# Designing a minibinder for a thioredoxin family protein

The target is a thioredoxin family protein from Alphaproteobacteria.

Target sequence: MIKTFAFLFLSCVAQPAVADRILLMAEEEGCYWCDQWTFEIGAIYSKTTEGQSAPLKRYDLHAGPPPDITLAMPVNFTPTFMLIQDGVEVGRIEGYPGSNFFWGLLDQLIQQAPAVISSEG

Starting binder: NREEKRKKRLRLLRLIKKAFKELGGSPKFIKDFIKFLPKYFKMFIKLFKRFLKKNPNASPEEIIKAIDEFLDWFEQMLEQFFERRLRKANQ

Structure prediction before any mutation:
């Protein structure tokens, strides 16, 4: 009786059907515009709707991207921000265009991406 | 600050001169540059129209700031465009 009850409860809670979405940032040592983004946006990014919908993941350009991610093209600028949906690049922002344009470009990418179940924390 | 931006602009101008001196005879380099340059002007027009639609009462100061951010971005992309081609040519 008690074991069956606990098993059913666990089954009901376990399975969000979630498409993975991240904002992948290519950066490198000595990148002035990577530092500017980090200072102006990076400190608050995780608290924004965009940041909760597409959590940030950084990688060093010279080490290469995470192995399970398919980029649409080589990265030729730092920073480069790539919206990744289920391991596949949906689109990118090359360089840091300033805060006024960054959010606008990111919002456009998110609107064009397939819908995901967002993880509200 | 203004002095830091002026120094960066002077460095960019020297970089451009070097790139055209070394690579200006390359048809591939010229073709790449001709494709690169209009891309950013088209993007600016699109982004600035969107900015004005979202901010119909933008002050002159807000408009100047948006233009300045685009210019900083354009210089950033231009610098990396030339640095990459010079680095590849010297391999």
């Amino acid at each position: 009786m008690i074991k069956t009850f606990a098993f059913l409860f666990l089954s009901c809670v376990a399975q969000p059907a979630v498409a993975d979405r991240i904002l992948l940032m290519a950066e490198e040592e000595g990148c002035y515009w990577c530092d500017q983004w980090t200072f102006e946006i990076g400190a608050i990014y995780s608290k924004t709707t965009e940041g909760q919908s597409a959590p940030l993941k950084r990688y060093d350009l010279h080490a290469g991207p995470p192995p399970d991610i398919t980029l649409a093209m080589p990265v030729n600028f730092t920073p480069t921000f790539m919206l990744i949906q289920d391991g596949v690049e949906v689109g990118r922002i090359e360089g840091y265009p300033g805060s006024n344009f960054f959010w606008g470009l990111l919002d456009q990418l998110i609107q064009q991406a397939p819908a995901v179940i967002s993880s509200e924390g | 600050n203004r002095e830091e931006k002026r120094k960066k602009r002077l460095r960019l101008l020297r970089l451009i001169k070097k790139a055209f001196k070394e690579l200006g005879g390359s048809p591939k380099f010229i073709k790449d540059f001709i494709k690169f340059l209009p891309k950013y002007f088209k993007m600016f027009i699109k982004l600035f129209k969107r900015f004005l639609k979202k901010n119909p009462n933008a002050s002159p100061e807000e408009i100047i700031k948006a233009i300045d951010e685009f210019l900083d971005w354009f210089e950033q992309m231009l610098e990396q465009f030339f640095e990459r081609r010079l680095r590849k040519a010297n391999q």

All structures here are computed rather than measured, so read every effect on binding as a prediction.

## 1. K8I, W73R and Q80N

How do these mutations look for binding, compared with the parent (the best design so far)? Very poor: predicted binding deteriorates sharply.

In the parent, binder Trp73 lies across target Gly95, Tyr96 and Pro97 and hydrogen-bonds to the Glu94 backbone. Binder Lys8 hydrogen-bonds to target Tyr32, and binder Gln80 to the Thr78 backbone. The variant cannot be placed reliably, perhaps because charged arginine replaces a broad aromatic ring poorly.

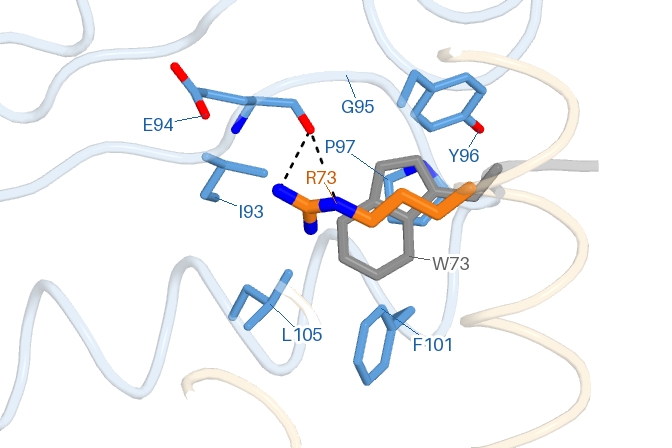
W73R beside target Glu94 to Pro97, with the old side chain gray, the new one orange and target residues blue. The close-ups each come from a single predicted structure, whose polar contacts are dashed; a bond that most other predictions lack is treated as absent in the text.

## 2. R50H, D72H and F81M

Is binding gained or reduced with these changes? Greatly reduced, the prediction says.

Binder Arg50 rests on target Gly104 and hydrogen-bonds to its backbone, which a shorter histidine may not reach. Binder Asp72 and Phe81 only graze target Trp33 and Phe77. No dependable complex emerges to show which mutation matters.

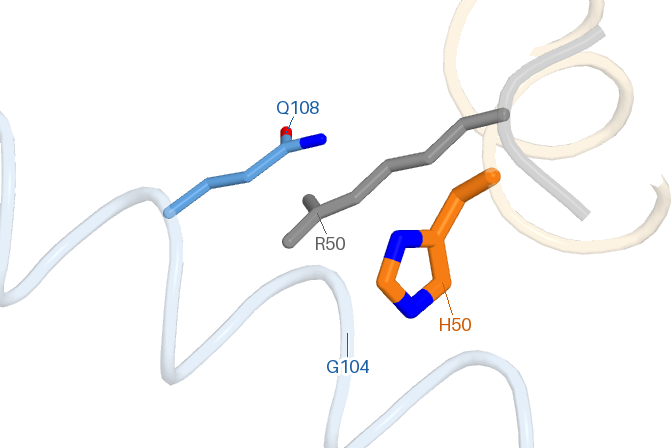
R50H with target Gly104 and Gln108.

## 3. K8P, R50Q and M77T

Does this design bind less or more avidly than the parent? Less avidly, as modelled.

Binder Pro8 loses target Tyr32 and may disturb the first helix. Binder Gln50 trades target Gly104 for a hydrogen bond to Gln108, while binder Thr77 keeps target Phe77 but loses Glu94. New contacts from binder Met43 and Lys46 apparently fail to compensate.

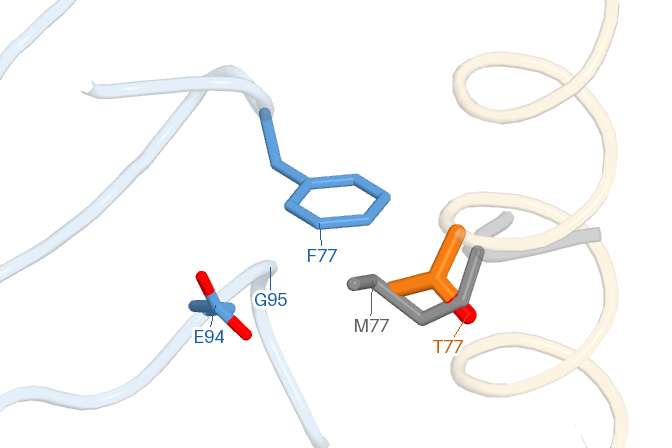
M77T with target Phe77, Glu94 and Gly95.

## 4. F36L, E69W and M77V

What is the predicted consequence for binding? Decline, and a steep one.

Binder Glu69 fits against target Gly98, Asn100 and Phe101, hydrogen-bonding to Asn100. Tryptophan may be too bulky for this loop. The other mutations shrink binder side chains near target Phe77, and the complex is too uncertain to separate their effects.

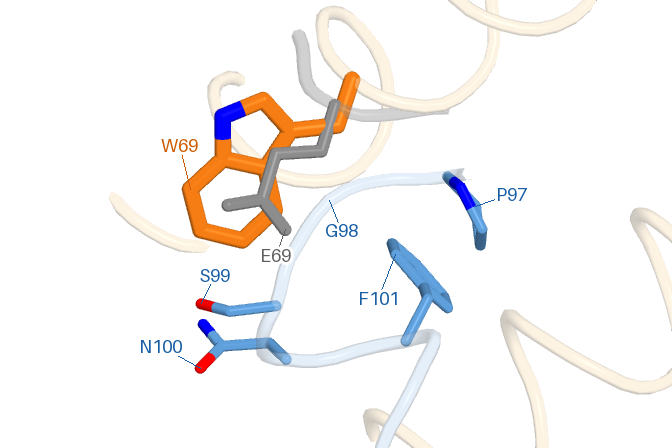
E69W beside the target loop from Pro97 to Phe101.

## 5. E69V, W73A and Q76I

Do these mutations cost anything in binding? Yes, a great deal is predicted to be lost.

In the parent, binder Glu69, Trp73 and Gln76 hydrogen-bond to the target backbone at Asn100, Glu94 and Tyr96, respectively. None of the replacement side chains can do so, and alanine also removes the ring over target Pro97. That plausibly explains why no convincing pose appears.

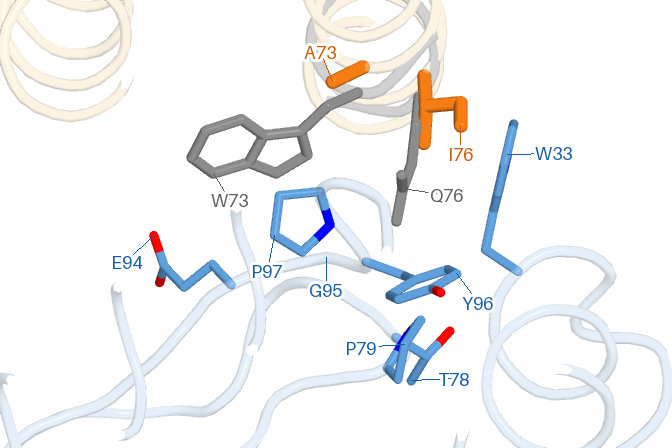
Q76I and W73A laid onto the parent's pose, near target Trp33 and Glu94 to Pro97.

## 6. K8M, Q76F and Q80N

Where should this design rank against the parent? Far below it in predicted binding.

Binder Gln76 packs against target Trp33 and Gly95 while bonding to the Tyr96 backbone. Phenylalanine adds bulk and cannot make that bond. Binder Met8 likewise cannot hydrogen-bond to target Tyr32, and Asn80 has less reach than glutamine. How the variant would sit remains unresolved.

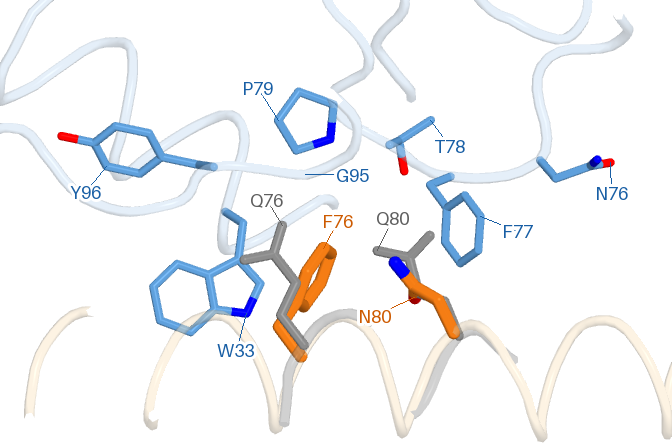
Q76F and Q80N overlaid on the parent's pose, near target Trp33, Phe77 and Tyr96.

## 7. K8F, F36L and F51Y

How does this combination look for binding? Poor: computed binding weakens.

Binder Phe8 finds no stable contact where lysine met target Tyr32. Binder Leu36 and Tyr51 brush target Phe77 and Phe101, as their predecessors do. The loss at Tyr32 is the likeliest cause, and a nearby ring evidently does not guarantee aromatic stacking.

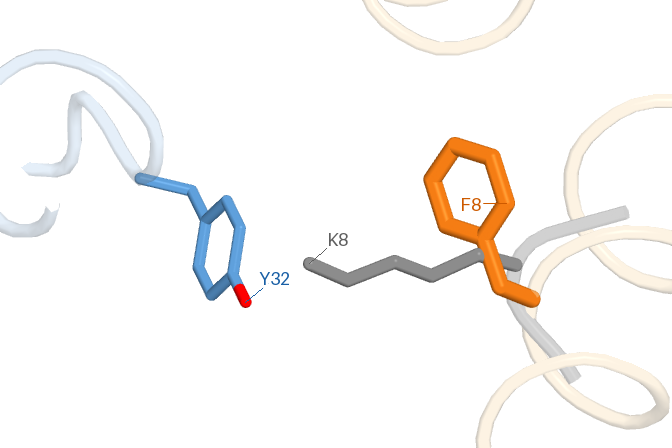
K8F with target Tyr32.

## 8. Y40M, E69N and R84F

Is binding gained or reduced here? It is predicted to be reduced.

Binder Phe84 trades arginine's hydrogen bond to target Asn76 for packing on Leu61, Asn76, Phe77 and Thr78. Binder Asn69 retains only target Phe101, and Met40 loses a faint contact with target Glu94. The binder shifts, gaining packing elsewhere but losing the bonds from its Lys8 and Trp73. Extra packing seems a poor exchange for these polar anchors.

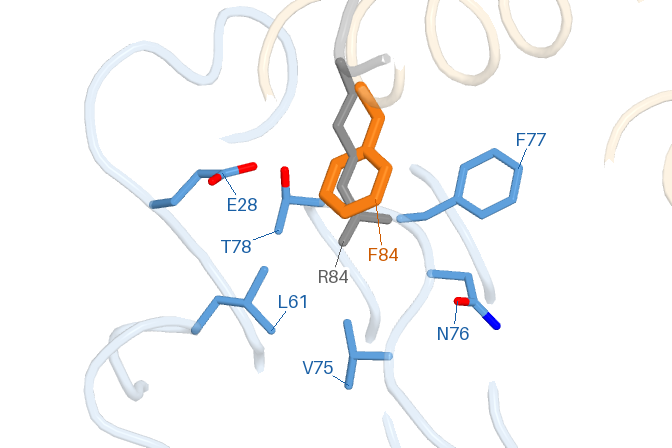
R84F near target Leu61, Asn76, Phe77 and Thr78, with the old binder laid onto the new pose.

## 9. E69Q, Q80N and R84V

Is this variant expected to bind less or more avidly than the parent? More avidly, and it becomes the new parent.

Binder Gln69 keeps glutamate's contacts and adds a hydrogen bond to target Ser99. Its amide has the same reach but can both donate and accept, which may suit this loop. Binder Asn80 keeps target Phe77 without the Thr78 bond, and Val84 lets go of target Asn76.

Binder Glu4, Phe51 and Ala66 gain packing on target Tyr32, Asn100 and Phe101, respectively. Binder Lys8 loses its hydrogen bond and Lys39 its salt bridge to target Glu94, so neither bond appears essential. No single mutation can take the credit.

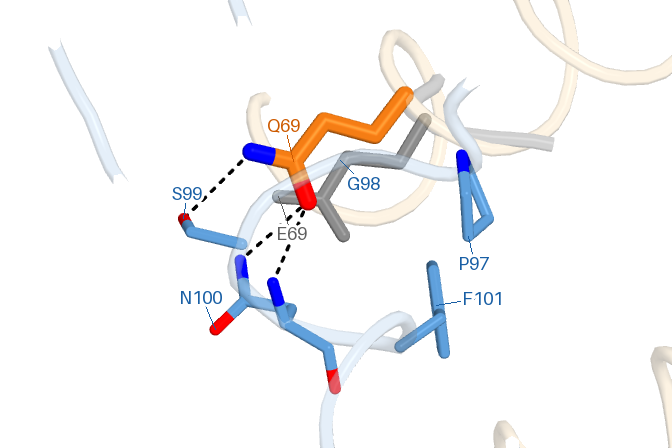
E69Q with target Gly98, Ser99, Asn100 and Phe101.

## 10. F44S, A66W and R87L

What verdict describes the predicted effect on binding? Collapse.

Binder Ala66 sits against target Phe101, where tryptophan may not fit. Binder Phe44 and Arg87 hardly reach the target, although Phe44 could support the binder's own fold. Without a credible pose, these remain guesses.

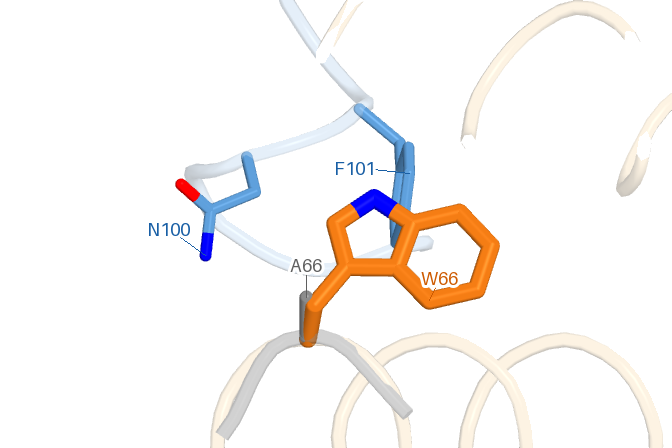
A66W placed on the parent's pose, beside target Asn100 and Phe101.

## 11. F44A, L47I and Q69A

Is there a binding cost to this set? Yes, the predicted loss is large.

Alanine at binder position 69 removes the amide that bonds to target Ser99 and Asn100. Binder Ile47 reshapes the side chain covering target Phe101 and Leu105, and Ala44 removes a neighboring ring. The variant has no well-defined placement.

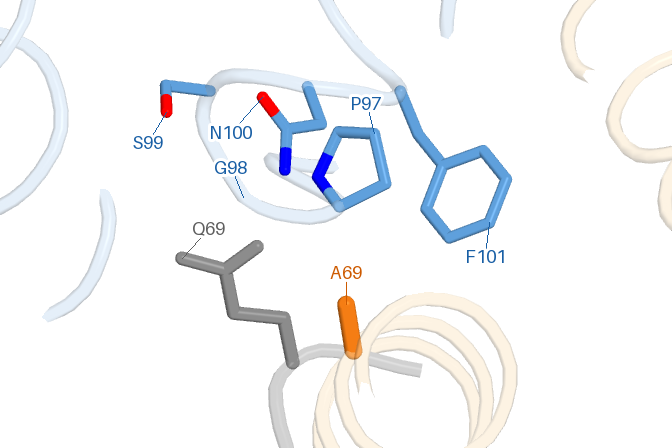
Q69A with target Pro97 to Phe101.

## 12. L47Q, K65V and E79I

How should this design rank in predicted binding? About level with the parent, which is kept.

Binder Gln47 preserves leucine's packing on target Phe101 and Leu105, and both it and binder Lys46 gain hydrogen bonds to target Gln108. Binder Ile79 picks up target Phe77, while Val65, like lysine, only skims target Asn100. The contacts do not explain why these additions bring no gain.

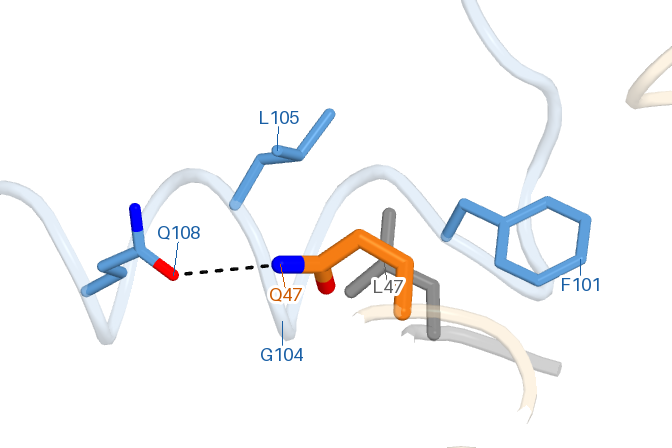
L47Q with target Phe101, Gly104, Leu105 and Gln108.

## 13. E4M, M77V and E79S

How do these substitutions look for binding? Promising: predicted binding improves, and this design becomes the parent.

Binder Met4 packs on target Tyr32 as glutamate does, perhaps offering the ring a more suitable nonpolar partner. Binder Val77 only lightly touches target Phe77 and Glu94, where methionine packed on Glu94. Position 79 stays free of stable contact, and binder Gln69 loses its bond to target Ser99. The contacts alone do not account for the gain.

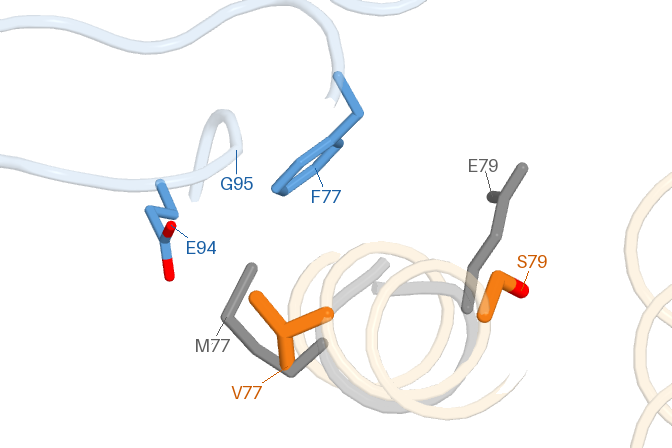
M77V and E79S with target Phe77, Glu94 and Gly95.

## 14. L47V, F51N and Q76L

Do these mutations raise or reduce binding? They reduce it drastically in the prediction.

Binder Leu47 covers target Phe101, Gly104 and Leu105, and binder Phe51 rests on target Asn100. Both replacements are smaller. Binder Leu76 cannot make glutamine's bond to the target Tyr96 backbone, and, as with isoleucine and phenylalanine there, no trustworthy pose results.

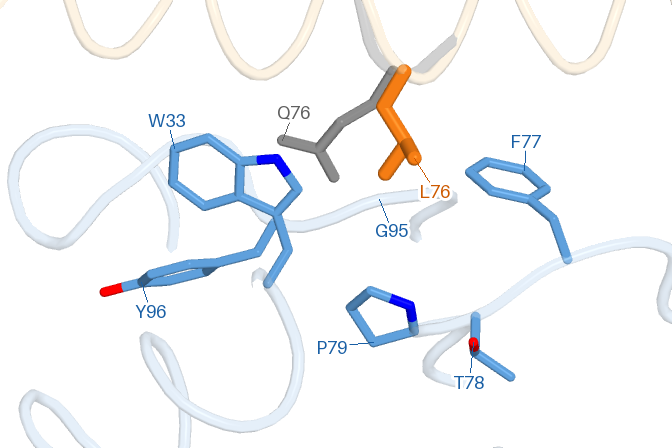
Q76L overlaid on the parent's pose, near target Trp33, Gly95 and Tyr96.

## 15. N1D, K31R and W73Y

Would this design hold the target less or more avidly than the parent? Less avidly, by prediction.

Binder Tyr73 keeps the bond to the target Glu94 backbone and the packing on Gly95 to Pro97, but the smaller ring loses Leu105. Binder Asp1 loses the backbone hydrogen bond that Asn1 makes to target Tyr32, and position 31 has no lasting contact either way. Either loss could matter, despite binder Ala66 newly touching target Asn100.

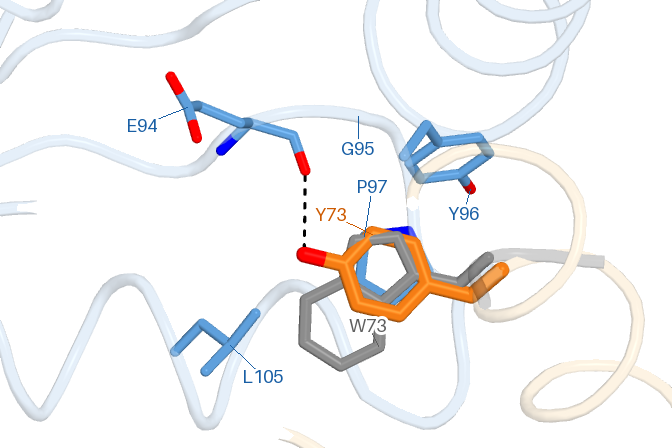
W73Y with target Glu94 to Pro97 and Leu105.

## 16. F44S, L47I and V84T

What happens to predicted binding? Decline, by a wide margin.

Binder Ile47 keeps target Phe101 and Leu105 but loses Gly104. Binder Ser44 gives up a slight contact with target Phe101, and Thr84 loses the packing on target Asn76 that valine has in this parent. Target Phe101 gains binder Phe51 but loses binder Gln69. Removing Phe44 may loosen the helices around this patch.

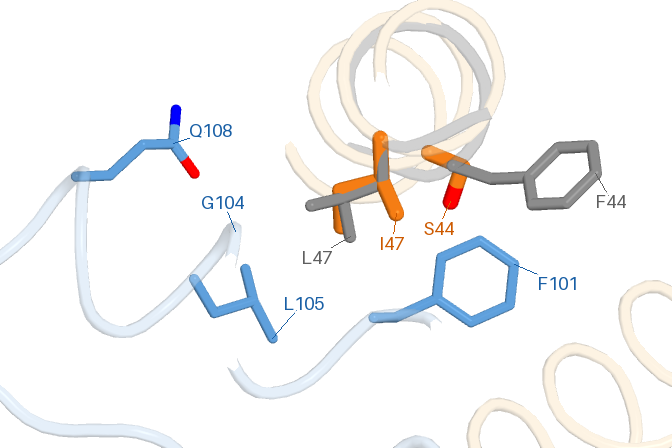
L47I and F44S with target Phe101, Gly104 and Leu105.

## What this target wants from a binder

The best design overall is design 13, carrying E69Q, Q80N and R84V together with E4M, M77V and E79S. It is predicted to bind far better than the starting binder, with a confidently modelled interface.

Final binder: NREMKRKKRLRLLRLIKKAFKELGGSPKFIKDFIKFLPKYFKMFIKLFKRFLKKNPNASPEEIIKAIDQFLDWFEQVLSNFFEVRLRKANQ

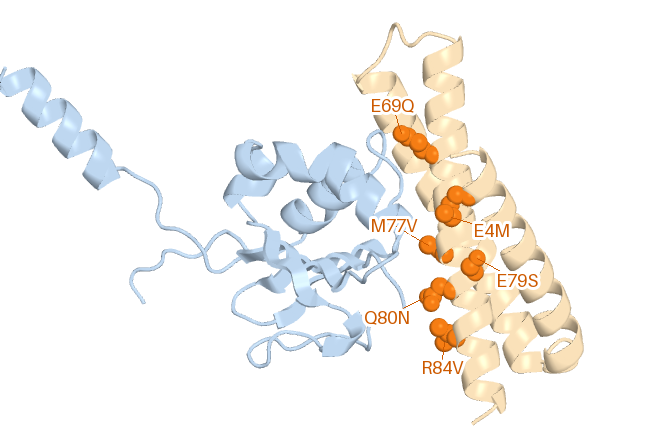
The final complex, with the target pale blue, the binder pale orange and side chains changed from the start as orange spheres.

The predictions favor a third helix that follows target Glu94 to Phe101 and hydrogen-bonds to its backbone. That means glutamine at binder position 69 for target Asn100, tryptophan at 73 to bond to Glu94 and cover Gly95 to Pro97 and Leu105, and glutamine at 76 for Tyr96 and Trp33.

Around target Phe101 and Leu105, they favor a small binder residue at 66, phenylalanine at 44 and 51, and leucine at 47, where glutamine also seems tolerated. Binder Arg50 packs on target Gly104 and forms a salt bridge with Asp107. At the edges, binder Asn1, Met4 and Lys8 meet target Tyr32, while modest side chains suffice at binder positions 77, 80 and 84, near target Asn76 and Phe77.

The changes to avoid are nonpolar side chains at binder positions 69 and 76, replacing Trp73, bulk at 66, small residues at 44, and valine or isoleucine at 47. Each appears only alongside other mutations, so these warnings are inferences from the predictions.